Q: What is the target, and where does the binder sit?

A: It is a putative pyridoxamine 5'-phosphate oxidase domain-containing protein from Ligilactobacillus apodemi. The site combines an exposed β-strand, a hydrophobic patch and nearby helices, which a 63-residue minibinder meets with one strand and two helices. All structures and outcomes here are model predictions, plausible but never checked by measurement.

Q: Here is the target sequence: MLLEGTTLYFMTSSRKRLYRSLMKHPKVSITGVTTGENSLQKQSVTLNSSAICIGQEKLAEILQENPYMNEIVKSQYPSENEQKTLQVFKLEHGSGQVFDLSTTPASSRSFSW

And the starting binder: MIEELKSIKGEIVFVLPLSDISEEEIKEAKKFARKIQKEFGFKRVVLFLENDNGEEIRVEVEQ

This is the structural model for those sequences.
């Protein structure tokens, strides 16, 4: 998993059911919220996007920047034929909303990419 | 999108499609959630895995 510039990347094998599911139904959602005693402001984010398969275009860069992910790939996909099945997905386009509950009234901001 | 996600220091929830749910896929989902948590420092990561039949499973990891 890699956050790079303005884009989130993740990977799975083309032999996995997640790959087939994303190719058939690429919609993904993410919701985040600040929690716990250390939060001075209450904020949340909700977004929807489509996961776009870009093959192995970013794979080498992702593994180079994430050594423990590289170790997992080598252990779970030890042969070249297995590593060729790895596919990178990108949340290339989407939209979302941020809510800020620290204001009165609460405010929101929409965003897209 | 990245700037908005990086500002969240608590819980994050991903909703992802999955055609079937098995113990092996649950284990892989937990590994995936752990990596997200460690990479970004979230206190809690939740994955909702949903198949075509509307069946759901919730996988979560917490600091």
């Amino acid at each position: 998993m890699l956050l790079e510039g303005t884009t989130l990347y993740f990977m799975t094998s083309s032999r996995k059911r997640l790959y087939r599911s994303l190719m058939k139904h690429p919609k993904v959602s993410i919701t985040g919220v600040t929690t716990g005693e250390n939060s001075l402001q209450k904020q949340s984010v909700t977004l929807n996007s489509s996961a776009i398969c870009i093959g192995q275009e970013k794979l080498a860069e992702i593994l180079q920047e994430n050594p423990y992910m590289n170790e997992i790939v080598k252990s779970q996909y030890p042969s070249e034929n297995e590593q060729k099945t790895l596919q990178v997905f990108k949340l290339e386009h989407g939209s979302g909303q941020v809510f800020d509950l620290s204001t009165t009234p609460a405010s929101s901001r929409s965003f897209s990419w | 999108m990245i700037e908005e996600l990086k500002s969240i220091k608590g819980e994050i929830v991903f909703v992802l499609p999955l055609s079937d749910i098995s113990e092996e896929e649950i284990k892989e989902a937990k590994k995936f959630a752990r990596k997200i948590q460690k990479e970004f420092g979230f206190k809690r990561v939740v994955l909702f895995l949903e198949n075509d039949n509307g069946e759901e499973i919730r996988v979560e990891v917490e600091q």

What does the binder mutant Lys6Leu/Glu11Gln do?

A: It is computed to be unfavorable. Originally, Lys6 in the first helix touches target Leu3, and Glu11 in the strand makes a backbone hydrogen bond with target Val33. The mutant has no reliable pose, so the cause is unclear.

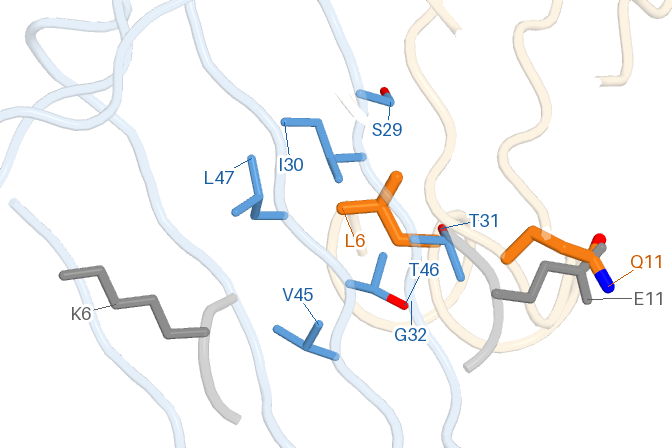
Lys6Leu/Glu11Gln overlaid on the earlier pose near target Thr31 and Val45, with old side chains gray, new ones orange and target residues blue. Dashes in these pictures mark polar contacts in a single prediction; a bond that most other predictions lack is treated as absent in the text.

Q: What about Glu3Ile/Gly10Pro?

A: The calculation disfavors it, and it cannot be placed confidently. Glu3 has no consistent target contact, and loop residue Gly10 only grazes target Val33, Thr34 and Thr35. Proline might restrict the turn into the binder's strand.

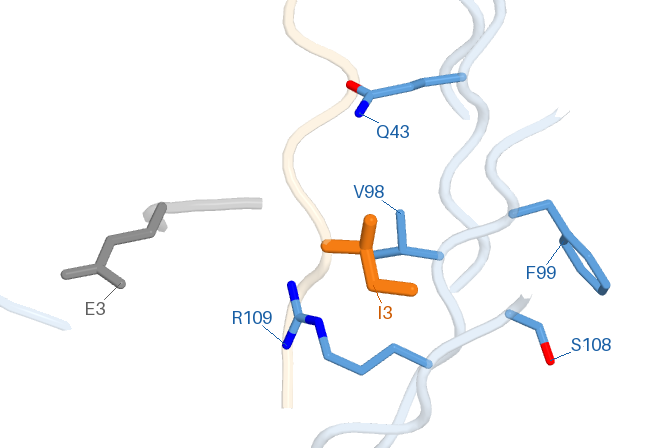
Glu3Ile overlaid on the earlier pose near target Val98 and Arg109.

Q: And Lys6Leu/Lys35Asn?

A: This is a large predicted gain and becomes the current lead. Leu6 keeps target Leu3, a natural partner for a nonpolar side chain, and Asn35 in the second helix keeps target Ile72. Binder Ile2 adds contacts with target Leu47 and Trp113. Neither substitution is isolated, though Leu6 evidently can be accommodated, casting suspicion on Gln11 earlier.

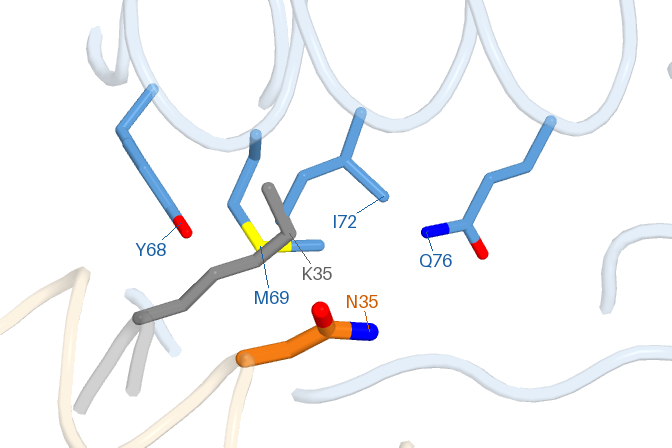
Lys35Asn beside target Tyr68, Met69 and Ile72.

Q: How does Phe14Trp/Glu25Gln compare with that lead?

A: It is predicted to weaken binding sharply, and no dependable pose emerges. In the lead, Phe14 lies against target Met1 and Ile30, and Glu25 against target Arg17. Tryptophan may be too bulky, while glutamine removes a negative charge beside arginine.

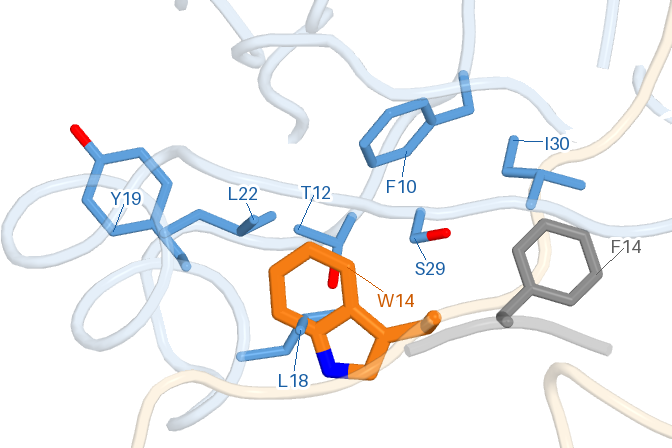
Phe14Trp overlaid on the earlier pose near target Phe10, Leu22 and Ile30.

Q: What happens with Glu39Arg/Phe40Leu?

A: A large loss is predicted. Glu39, late in the second helix, hydrogen-bonds to target Met1 and Asn66 and touches Tyr68 and Met69. Arg39 trades those bonds for a backbone hydrogen bond and salt bridge to target Glu65, while Leu40 largely loses phenylalanine's contact with target Met1. A new salt bridge does not guarantee a better design.

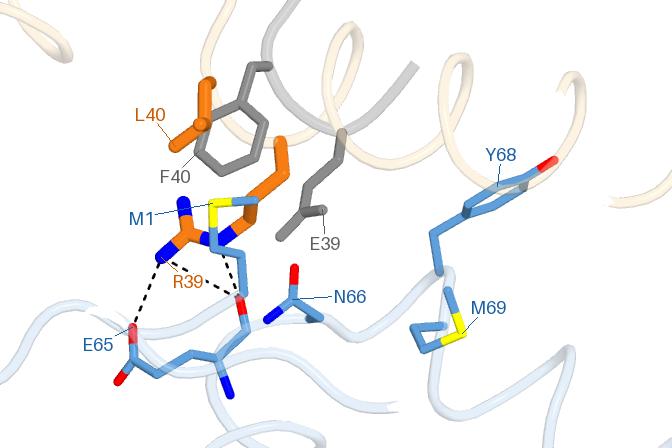
Glu39Arg/Phe40Leu near target Met1, Glu65 and Asn66.

Q: And Pro17Arg/Glu39Lys?

A: The calculation strongly disfavors it. Pro17, ending the strand, nestles against target Ser21, Leu22 and His25; arginine retains only His25. Lys39 swaps glutamate's contacts for a hydrogen bond to target Glu65's backbone. Both substitutions add positive charge and shed packing, so either could be responsible.

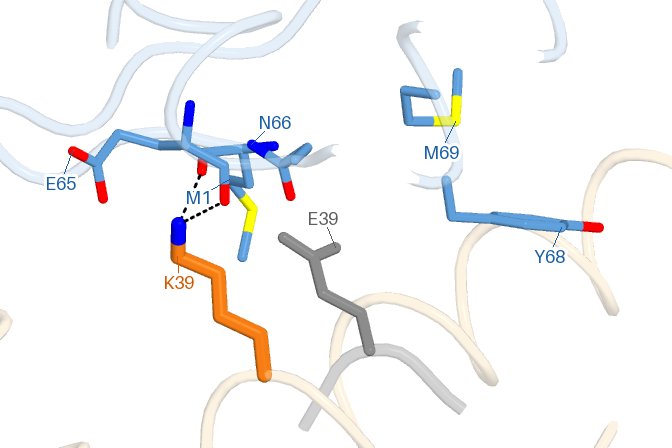
Glu39Lys near target Glu65, Asn66 and Tyr68.

Q: What does Leu6Thr/Glu25Gln do?

A: It is computed to be highly unfavorable, with the pose left uncertain. Threonine offers target Leu3 less nonpolar surface than leucine and suits helices less well. Glutamine again neutralizes the neighbor of target Arg17.

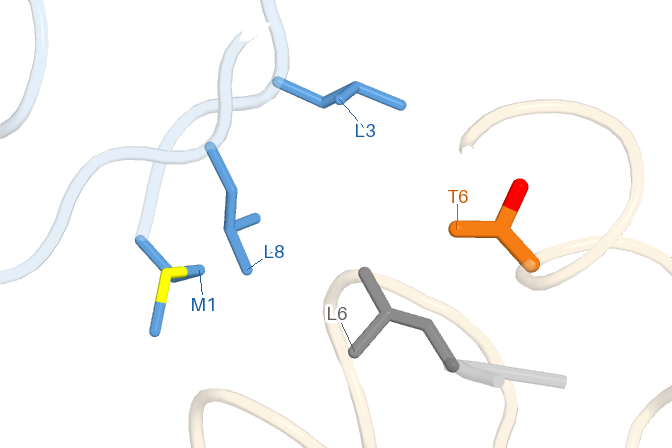
Leu6Thr beside target Met1, Leu3 and Leu8.

Q: How about Ile2Leu/Glu11Asp?

A: It is predicted to diminish binding greatly, leaving no trustworthy pose. Ile2 fits among target Leu3, Thr6, Leu8, Leu47 and Trp113, where branching may matter. Aspartate, less suited to strands, could disturb Glu11's backbone pairing with target Val33.

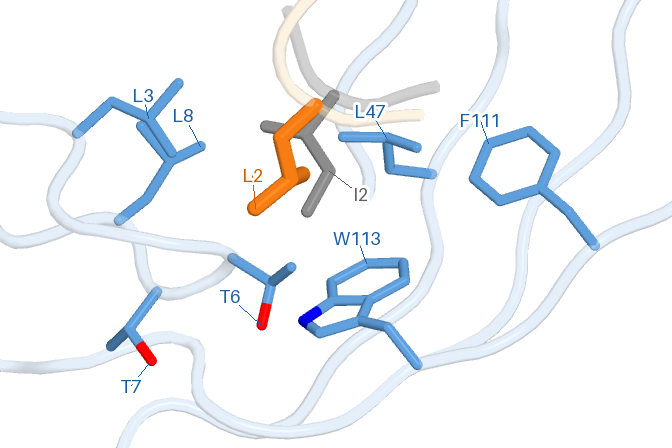
Ile2Leu among target Leu3, Leu47 and Trp113.

Q: What of Leu18Phe/Asn35Asp?

A: The result is a predicted loss. Binder loop position 18 shifts from target Arg17 to target Leu18, and Asp35 still touches target Ile72, perhaps a poor neighbor for a charge. Binder Glu28 loses its salt bridge with target Lys16, although hydrogen bonds appear elsewhere.

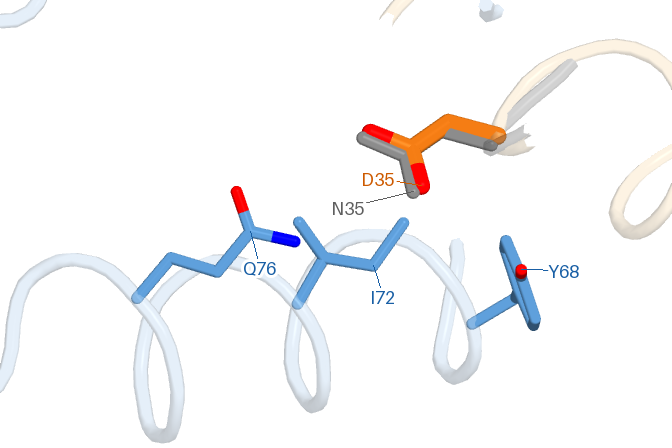
Asn35Asp near target Tyr68, Ile72 and Gln76.

Q: And Glu25Ala/Glu39Phe?

A: This mutant is disfavored by the calculation. Ala25 scarcely reaches target Arg17. Phe39 rests on target Asn66 but cannot make glutamate's hydrogen bonds, and binder Glu28 again loses target Lys16. Reduced polar contact could explain the outcome.

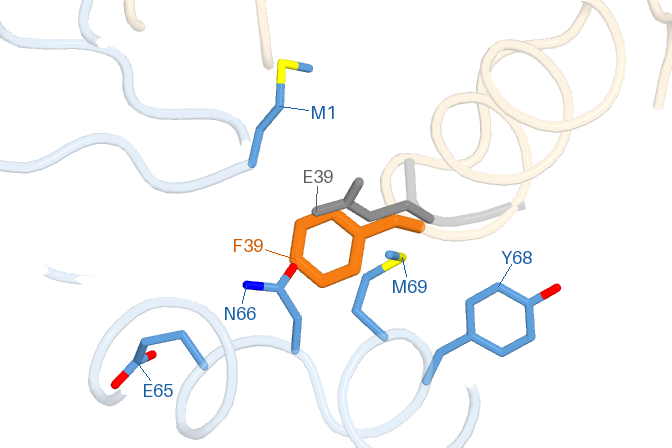
Glu39Phe near target Met1, Asn66 and Tyr68.

Q: What does Val13Thr/Lys31Glu do?

A: It is predicted to boost binding greatly and becomes the current lead. Thr13, β-branched like valine, preserves the backbone hydrogen bond with target Thr31. In the second helix, Lys31 touches target Gln76, whereas Glu31 forms a salt bridge with target Lys16. Binder Glu28 switches its salt bridge from target Lys16 to Arg17. Pairing both basic residues plausibly helps, though Thr13 may also contribute.

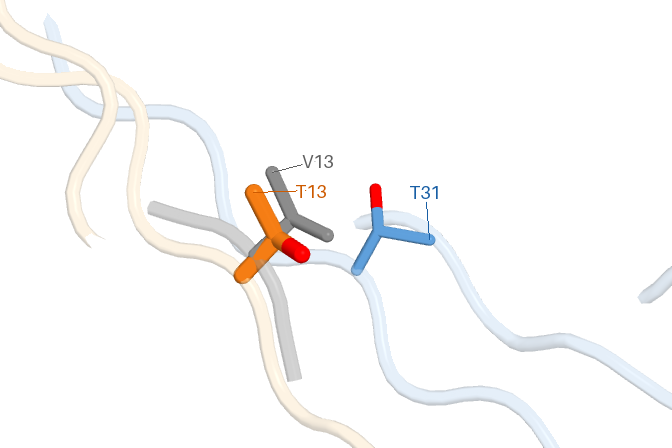
Val13Thr beside target Thr31.

Q: How does Glu3Ile/Leu18Phe fare against this lead?

A: It is computed to be very unfavorable. Position 3 touches target Leu3 before and after, and position 18 still only brushes target Ser21. Binder Ile2 loses target Leu47 and binder Leu5 loses target Thr31, but the contacts do not readily explain so large a drop.

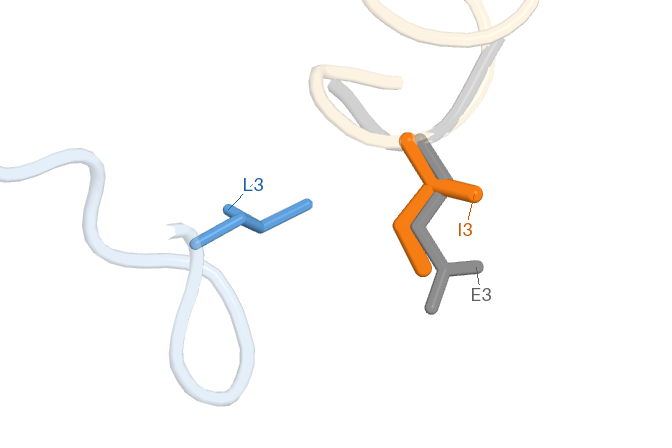
Glu3Ile beside target Leu3.

Q: And Glu39Ser/Phe40Asn?

A: It is computed to be about neutral, so the lead stands. Ser39 gives up the hydrogen bond to target Asn66, while Asn40 maintains contact with target Met1 and adds a hydrogen bond to its backbone. These may offset each other; neither original side chain seems indispensable.

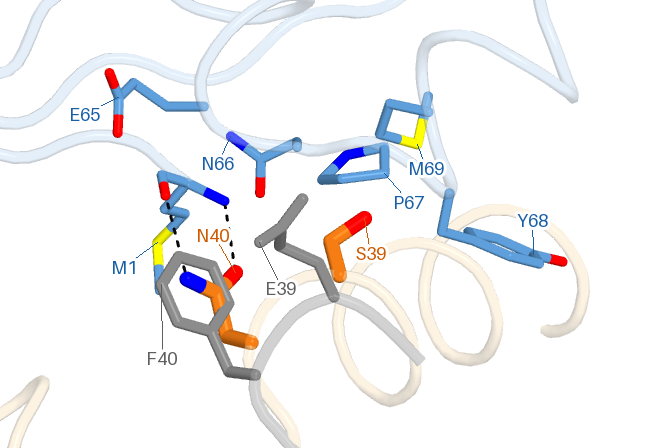
Glu39Ser/Phe40Asn near target Met1, Asn66 and Tyr68.

Q: What about Ile2Asp/Glu25Ser?

A: It brings a steep predicted loss and no credible pose. Aspartate would put a charge where Ile2 meets target Leu3, Leu47 and Trp113, which is usually costly. Serine also removes the acid beside target Arg17.

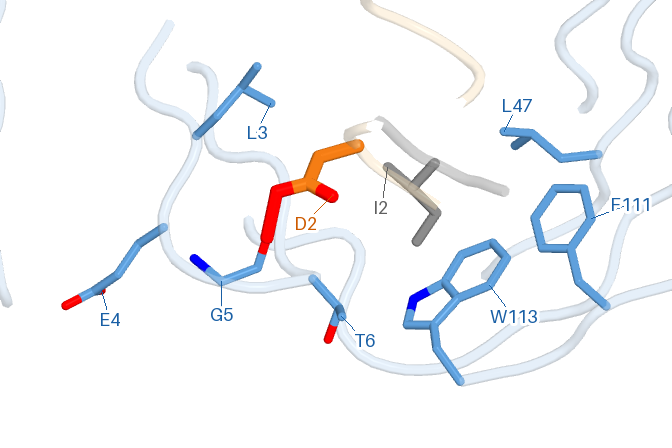
Ile2Asp among target Leu3, Leu47 and Trp113.

Q: What happens with Leu5Met/Glu31Ile?

A: Binding is predicted to weaken considerably. In the first helix, Met5 keeps leucine's contacts with target Ile30, Val45 and Leu47 but loses Thr31. Ile31 forfeits the salt bridge with target Lys16 and finds no lasting partner. This supports a role for Glu31 without isolating it.

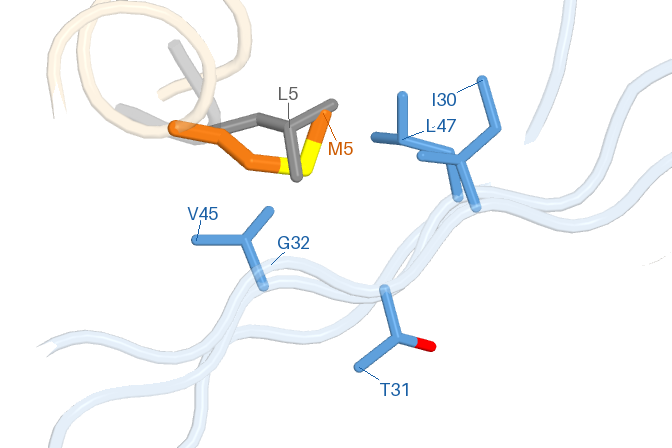
Leu5Met near target Ile30, Val45 and Leu47.

Q: And Val15Pro/Glu39Pro?

A: The calculation heavily disfavors it and settles on no clear pose. Val15 pairs with target Ser29 through the backbone, and Glu39 hydrogen-bonds to target Asn66. Proline lacks a backbone NH, so it could disrupt both the strand pairing and the second helix.

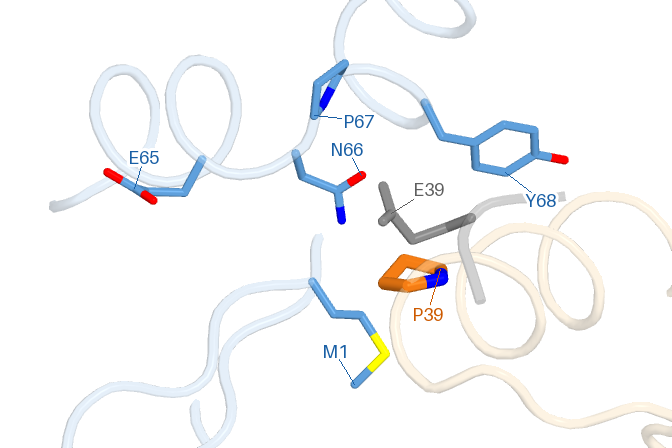
Glu39Pro near target Glu65, Asn66 and Tyr68.

Q: Which design is best overall?

A: The one carrying Lys6Leu/Val13Thr/Lys31Glu/Lys35Asn, which is strongly favored over the start and has a confidently predicted interface.

Its sequence is: MIEELLSIKGEITFVLPLSDISEEEIKEAKEFARNIQKEFGFKRVVLFLENDNGEEIRVEVEQ

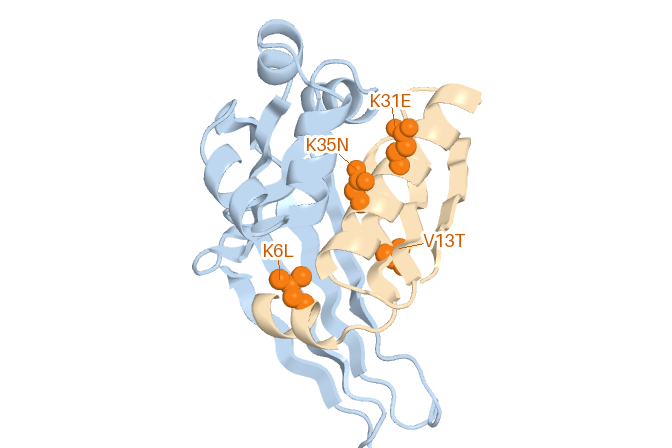
The final complex, with the target pale blue, the binder pale orange and side chains that differ from the start as orange spheres.

Q: What does this target want from a binder?

A: The predictions favor three features, though paired substitutions leave individual contributions uncertain. One is a strand whose positions 11, 13 and 15 pair with the backbone of target Val33, Thr31 and Ser29, with Phe14 against target Ile30 and Pro17 against target Leu22 and His25.

Another is an aliphatic face on the first helix: Ile2, Leu5, Leu6 and Ile8 covering target Leu3, Val45, Leu47 and Trp113. The third is acidic side chains at binder positions 25, 28 and 31, facing target Lys16 and Arg17. Neutral Asn35 is accommodated beside target Tyr68 and Met69, and positions 39 and 40 tolerate a small polar pair.

The predictions argue against proline in the paired stretch of strand, extra bulk at 14 or 18, charge at 2, positive charge at 39, and removing the acids at 25 or 31. Even conservative substitutions at 2, 5 and 11 appear only in disfavored mutants.